# Side-Chain Changes in a Minibinder Against a Bacterial Acyl-CoA Thioesterase

The surface that the binder covers on this bacterial acyl-CoA thioesterase consists mainly of β-strands and their adjoining loops. One strand offers its backbone for hydrogen bonding, amid a mixture of charged and nonpolar side chains.

Target sequence: MPTWFQTYRGVVHPWMCDQFGHLNVRFYAHVFDDSGFALWPMAGVGRLVFERLGVHTVVARTETDFRAELPPGRFIAVQSRFEAIGDKSVRYVQQLRDADTEQLHAEQRVVEVFFDPQTRRACPMPEEIRRVLEPLAGD

Starting minibinder, 79 residues: GAAYAVFLLPNPDDDPPTPRLIVYAGIILEDIIEEYDKLSDKDKKKLKKLVKEEFKKAGAKLTDLQIELVAIIENVILN

Backbone model:
Amino acid sequence: MPTWFQTYRGVVHPWMCDQFGHLNVRFYAHVFDDSGFALWPMAGVGRLVFERLGVHTVVARTETDFRAELPPGRFIAVQSRFEAIGDKSVRYVQQLRDADTEQLHAEQRVVEVFFDPQTRRACPMPEEIRRVLEPLAGD
Amino acid sequence: GAAYAVFLLPNPDDDPPTPRLIVYAGIILEDIIEEYDKLSDKDKKKLKKLVKEEFKKAGAKLTDLQIELVAIIENVILN
């Protein structure tokens, strides 16, 4: 069974909403960005691991499905899991849900690519990171 | 030099359709272009066809440049 991490919890404040009283698209992006940033250290691959190994990741692709509008005052959470592991890339999925009802409001899939910041070239995922992520993405 | 492509499409799997946003955030690194250029003409055509068909399902008509940019990135992602 794949491992899901709760990578965000928060409240939809009125100032995050548009004039129609629903969470603004830019705040969905903010929530998912924070969630993606949190996923790595929660999985055991934090900033110090990246620094020691001398690699970075960059987002290559996102796909976001907006399933239901979010009014102010809702308590929300994001659950994230690694979904697929390539030679140079990793894909993970993020599900933004109402924390009380579990209703799915948005779902995002992200592909990140490993690269060497010195050479500015894509590079294979380091073996140490691969060993951590493989069991998290598997069934 | 980051390439950037953004598509706002109806999600065909929903009834009624909900919005789907696809973003190719720009990593056009020289080596991913080189990897793509190493593909045979047959493999490039197959990949471009897959890209074109996927976006056609969502009602999008891509230019040839857009198809090639997406294919370059997808070649890295799919490996």

In the starting design, binder residues 19 to 25 pair with target residues 60 to 66 through backbone hydrogen bonds. The preceding binder loop reaches target Asp65 and Arg67, the first helix meets target Arg121, and the third helix lies against target Arg61, Val111 and Val113.

All structures and binding changes here are computed, not measured, and reflect how a predictive model judges each variant's interface. Each trial alters the best design so far, called the template, and is compared with it.

## 1. Ile22Ala

Predicted affinity decreases with Ile22Ala. In the template, this isoleucine sits on the binder's pairing strand and rests against target Glu63. The variant cannot be placed reliably on the target, so its contacts are unknown, but a methyl group may be too small to support the pairing.

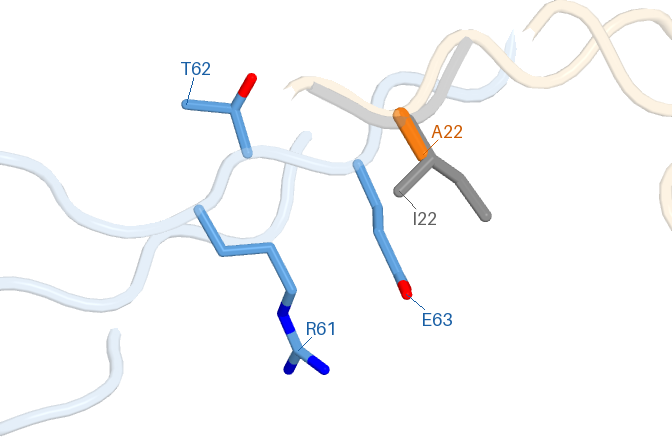
Binder Ile22Ala near target Arg61, Thr62 and Glu63, with the old side chain gray, the new one orange and target residues blue. Each close-up shows one of several predicted models, with close polar atoms joined by dashes; only those that persist from model to model count as bonds in the text.

## 2. Asp14Glu and Ile27Val

Together, Asp14Glu and Ile27Val leave computed binding about the same, and the template is kept. Both are loop changes. The longer glutamate preserves the salt bridge to target Arg67 and also lies against that residue, while the shorter valine loses isoleucine's contacts with target Val58 and Ala60. Binder Arg20 gains packing with target Asp65, so gains and losses may cancel.

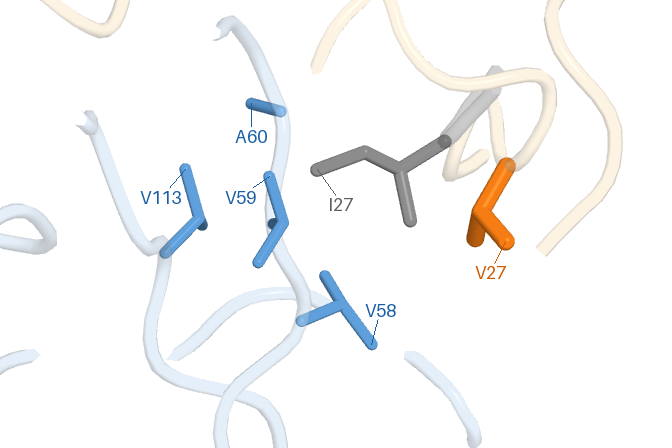
Binder Ile27Val beside target Val58, Val59, Ala60 and Val113.

## 3. Asp14Trp and Leu21Thr

The combination of Asp14Trp and Leu21Thr is expected to hurt binding. Tryptophan leans on target Arg67 but, being uncharged, gives up the salt bridge. Threonine keeps the strand's backbone hydrogen bond to target Thr64, and binder Leu29 gains contact with target Phe115. The lost charge pair is a plausible cause, although the two changes cannot be separated.

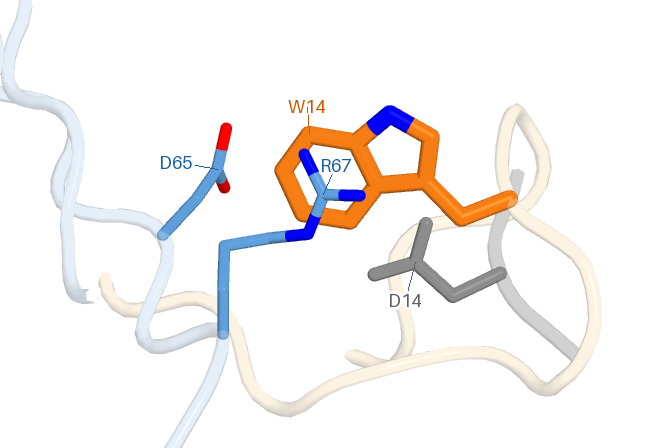
Binder Asp14Trp beside target Asp65 and Arg67.

## 4. Ile22Ala and Ile77Leu

Computed binding goes down when Ile22Ala is paired with Ile77Leu. Binder Ile77, in the third helix, normally nestles against target Ala60, Arg61 and Val111, with a backbone hydrogen bond to target Ser89. The variant's placement is uncertain, and because Ile22Ala is unfavorable alone, the result says little about leucine.

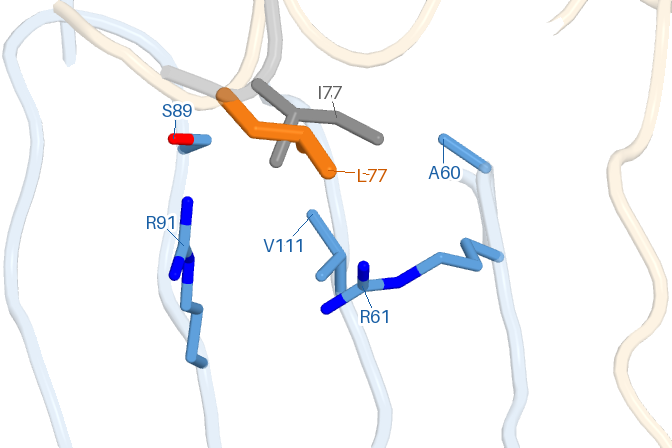
Binder Ile77Leu among target Ala60, Arg61, Ser89, Arg91 and Val111.

## 5. Ile22Ala and Ala25Lys

A variant carrying Ile22Ala and Ala25Lys is expected to be a weaker binder. Just beyond the strand, binder Ala25 shares a backbone hydrogen bond with target Ala60. A long, charged lysine may suit this nonpolar spot poorly, but no dependable complex emerges, and Ile22Ala could account for the decline by itself.

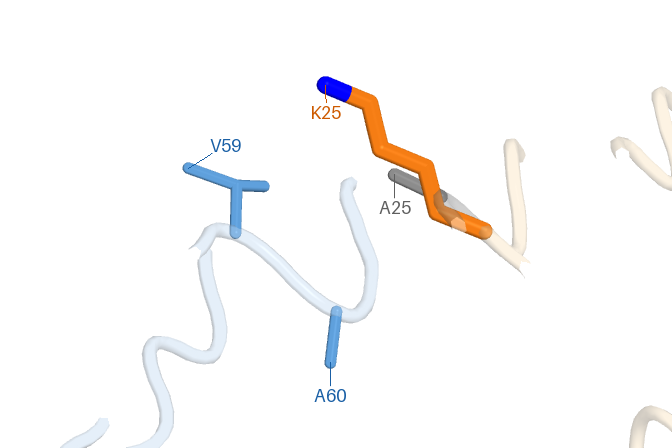
Binder Ala25Lys next to target Val59 and Ala60.

## 6. Leu21Met and Ile73Met

With Leu21Met and Ile73Met, predicted affinity increases, and both changes enter the template. Binder Met21 keeps the backbone hydrogen bond to target Thr64 and now reaches target Phe66. Its flexible, sulfur-containing side chain is well suited to an aromatic neighbor. In the third helix, binder residue 73 only grazes target Ala60 before and after, so Met21 seems the likelier contributor, though it is not tested alone.

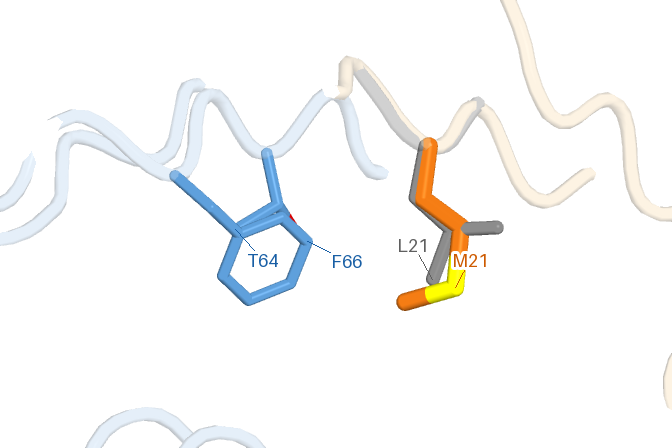
Binder Leu21Met beside target Thr64 and Phe66.

## 7. Gly26Ala and Ile28Arg

Introducing Gly26Ala and Ile28Arg lowers predicted affinity. The original loop residues brush target Val59 and Arg120, respectively, and neither replacement holds a lasting contact. Such small losses explain little. The loop may need glycine's flexibility, or the new arginine may be repelled by target Arg120.

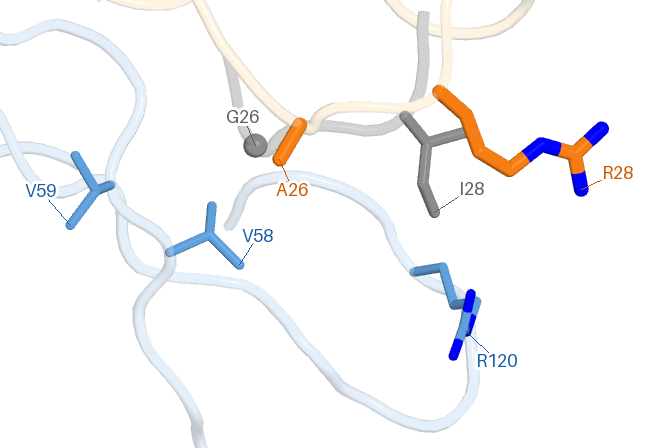
Binder Gly26Ala and Ile28Arg near target Val58, Val59 and Arg120.

## 8. Tyr24Glu

The single change Tyr24Glu sends computed binding sharply down. On the binder strand, tyrosine both lies against target Arg61 and hydrogen-bonds to it. Glutamate could in principle pair with arginine, yet the variant finds no convincing position. The broad aromatic ring probably offers something that an opposite charge cannot replace.

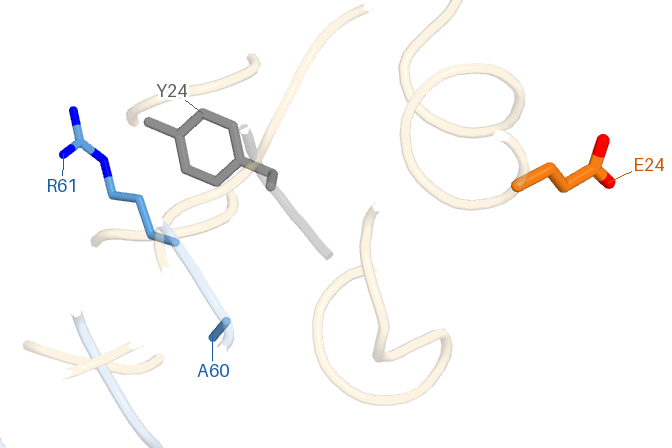
Binder Tyr24Glu, laid onto the template's pose, near target Ala60 and Arg61.

## 9. Pro19Ala and Ala25Val

Pro19Ala and Ala25Val, at opposite ends of the binder strand, are together expected to hurt. Both positions keep their backbone hydrogen bonds, but alanine loses proline's packing against target Phe66. Valine adds contact with target Ala60, as does binder Ile28 with target Ala122. Losing the rigid proline ring may outweigh these gains.

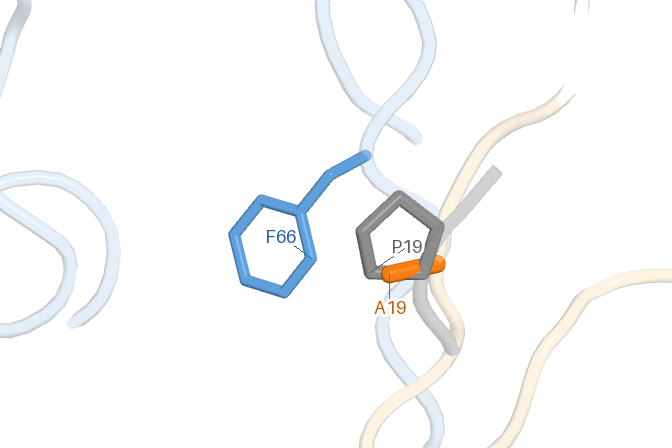
Binder Pro19Ala next to target Phe66.

## 10. Arg20Gln

Predicted affinity decreases greatly with Arg20Gln. From the binder strand, arginine lies along target Glu63 and forms salt bridges with both it and target Asp65. Glutamine is shorter and neutral, so it cannot balance this acidic patch. That is a likely explanation, although the variant's structure is too uncertain to confirm it.

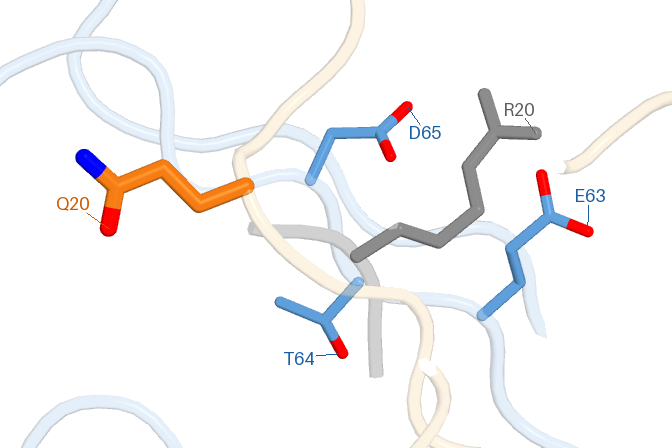
Binder Arg20Gln, laid onto the template's pose, near target Glu63, Thr64 and Asp65.

## 11. Asn11Arg and Ala25Pro

Computed binding goes up with Asn11Arg and Ala25Pro, and both are carried forward. Where the loop asparagine hydrogen-bonds to target Asp65, arginine forms salt bridges with target Glu63 and Asp65, despite approaching the like-charged target Arg67. Binder Thr18 gains contacts with target Asp65 and Arg67, while binder Arg20 loses its bridge to Asp65.

Proline, which has no amide hydrogen, trades the backbone bond to target Ala60 for nonpolar contact with target Val59 and Ala60. Either the added charge pairing or the closer fit could underlie the gain.

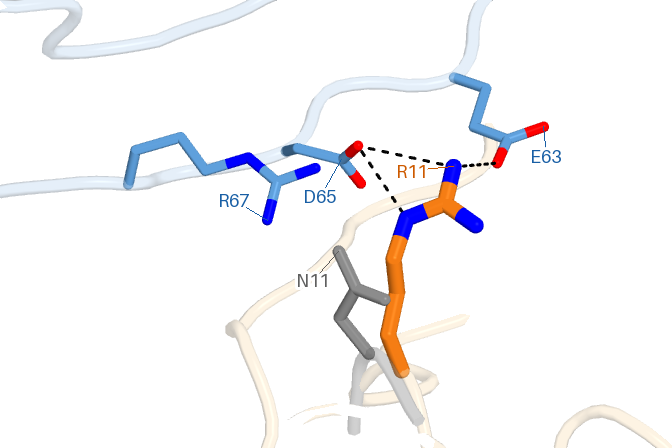
Binder Asn11Arg beside target Glu63, Asp65 and Arg67.

## 12. Ile22Thr

Ile22Thr is expected to give a much weaker binder. Threonine touches target Arg61 and Glu63, as isoleucine does in this comparison, so its own contacts do not explain the drop. Nearby, binder Arg11 loses its bridge to target Glu63 and binder Tyr24 its hydrogen bond to target Arg61, although binder Arg20 regains its bridge to target Asp65. Taken with Ile22Ala, this suggests that nonpolar bulk here helps organize the surrounding polar contacts.

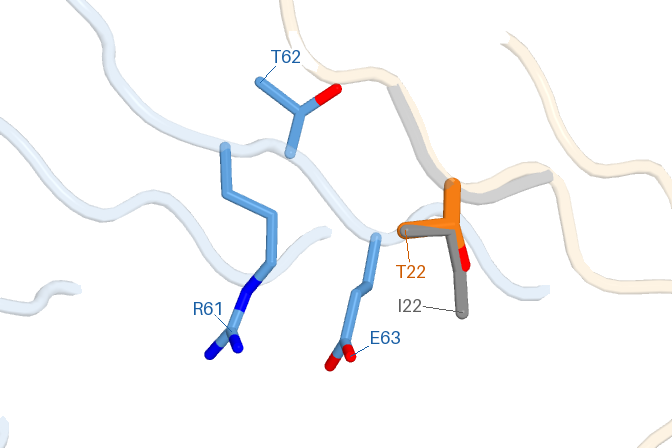
Binder Ile22Thr near target Arg61, Thr62 and Glu63.

## 13. Val76Tyr

Val76Tyr produces a large increase in predicted affinity and joins the template. In the third helix, valine contacts target Val113, whereas tyrosine reaches target Ala122 and makes a backbone hydrogen bond to target Lys88. Binder Leu29 now meets target Phe115 and Arg120, and binder Ile27 gains contact with target Ala60 as binder Ile77 loses it. The larger ring appears to seat this side of the interface better.

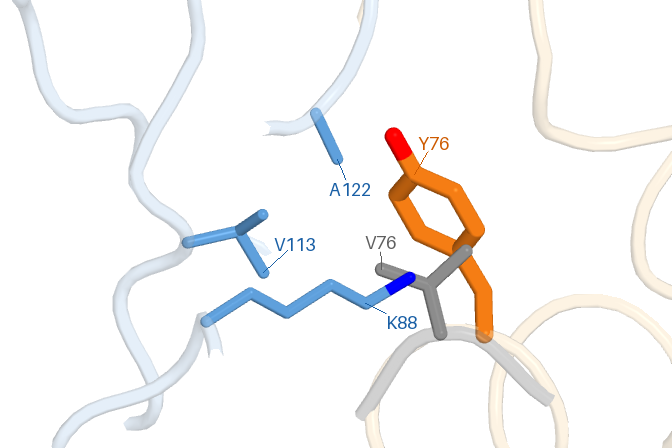
Binder Val76Tyr among target Lys88, Val113 and Ala122.

## 14. Leu29Phe and Asn79Leu

Combining Leu29Phe with Asn79Leu drives computed binding far down. Phenylalanine fails to keep the loop's contacts with target Phe115 and Arg120, and neighboring binder Glu30 loses its backbone bond and packing with Arg120. At the binder's end, Leu79 only skims target Asp87 and Lys88, whose backbones asparagine bonds to. Binder Tyr76 also loses its bond to Lys88. Both target loops seem to be released, which new packing by binder Tyr76 and Ile77 does not offset.

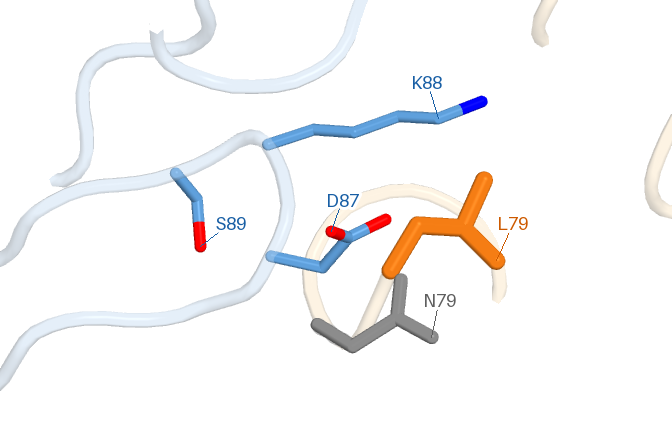
Binder Asn79Leu near target Asp87, Lys88 and Ser89.

## 15. Ile22His and Asp31Tyr

The pair Ile22His and Asp31Tyr is expected to hurt severely. Binder Asp31, in the first helix, rests against target Arg121 and hydrogen-bonds to the backbone of target Ala122, a role suited to a small acid. Histidine, meanwhile, replaces the nonpolar side chain beside target Glu63 with a polar ring. Without a trustworthy structure, either change could be responsible.

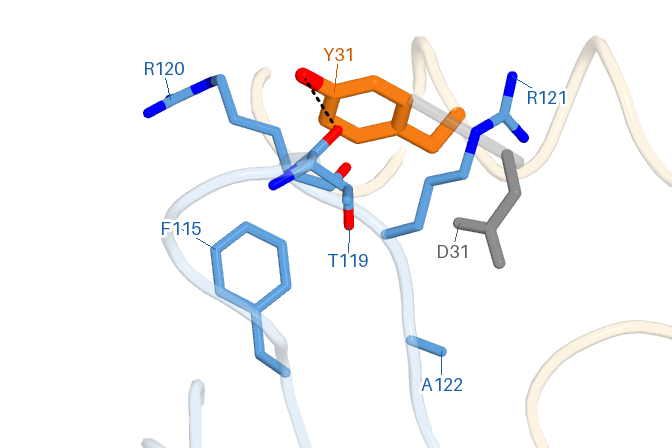
Binder Asp31Tyr near target Phe115, Arg120, Arg121 and Ala122.

## 16. Arg20Trp and Glu34Met

With Arg20Trp and Glu34Met, predicted affinity falls steeply. Each removes a salt-bridge partner, one on the strand facing target Glu63 and the other on the first helix facing target Arg121. The variant's arrangement is unresolved, but the result agrees with Arg20Gln in suggesting that binder position 20 needs its charge.

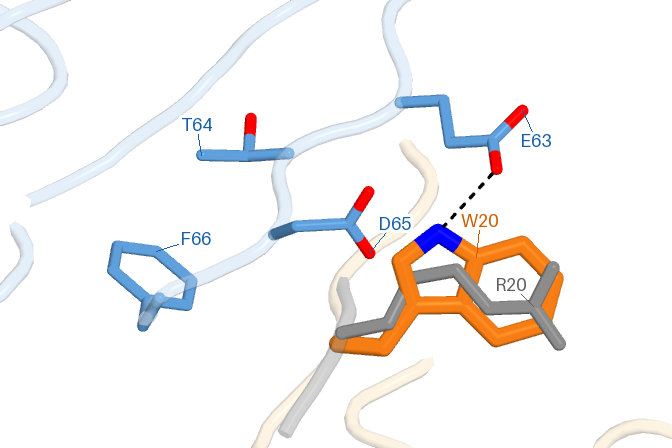
Binder Arg20Trp beside target Glu63, Thr64, Asp65 and Phe66.

## 17. Ile27Lys and Tyr76Ile

Ile27Lys with Tyr76Ile is expected to make a far weaker binder. Lysine abandons the loop's nonpolar contacts with target Val58 and Ala60, while Ile76 still touches target Ala122 but lacks the backbone bond to target Lys88. Farther away, binder Asp14 and Thr18 lose their polar links to target Arg67, despite some added packing elsewhere. A charge at a nonpolar site and the missing ring may both contribute, and neither change is kept.

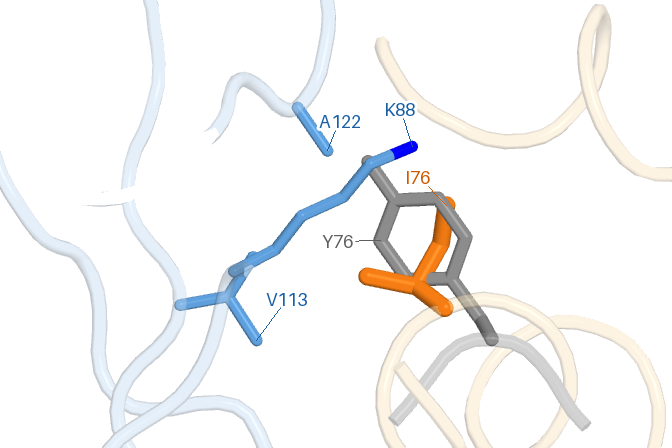
Binder Tyr76Ile among target Lys88, Val113 and Ala122.

## The resulting design and the target's preferences

The best design is that of trial 13, carrying Asn11Arg, Leu21Met, Ala25Pro, Ile73Met and Val76Tyr. Its interface is modelled with confidence, and its predicted affinity is far above that of the starting design.

Final sequence: GAAYAVFLLPRPDDDPPTPRMIVYPGIILEDIIEEYDKLSDKDKKKLKKLVKEEFKKAGAKLTDLQIELVAIMENYILN

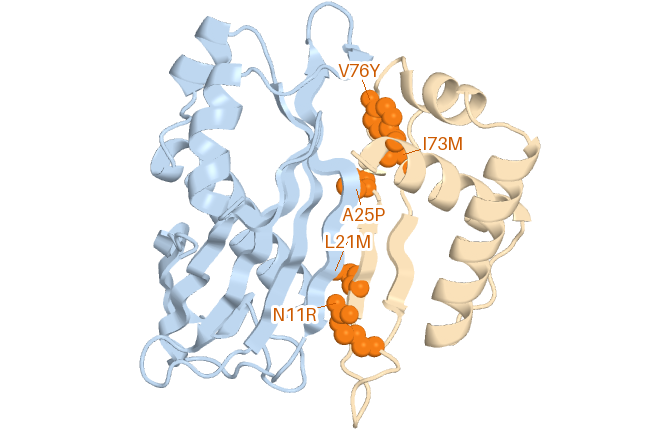
The final complex, with the target pale blue, the binder pale orange and side chains that differ from the start as orange spheres.

The predictions favor a binder strand that pairs with the target's backbone and carries three well-supported side chains: a positive Arg20 at target Glu63, a bulky nonpolar Ile22 beside it, and an aromatic Tyr24 against target Arg61. In the third helix, they strongly prefer tyrosine to valine at binder position 76, near target Lys88 and Ala122.

Paired changes give more tentative support to binder Arg11 at the acidic patch, Pro19 and Met21 around target Phe66, and Pro25 against target Val59 and Ala60. They also favor keeping aliphatic residues at binder positions 27 and 29, acids at 14, 31 and 34 facing target arginines, and the backbone bonds of binder Asn79. The changes to avoid, by these predictions, are those that neutralize salt bridges, make position 22 smaller or more polar, remove either interface tyrosine, or put positive charge into the nonpolar loop after the strand.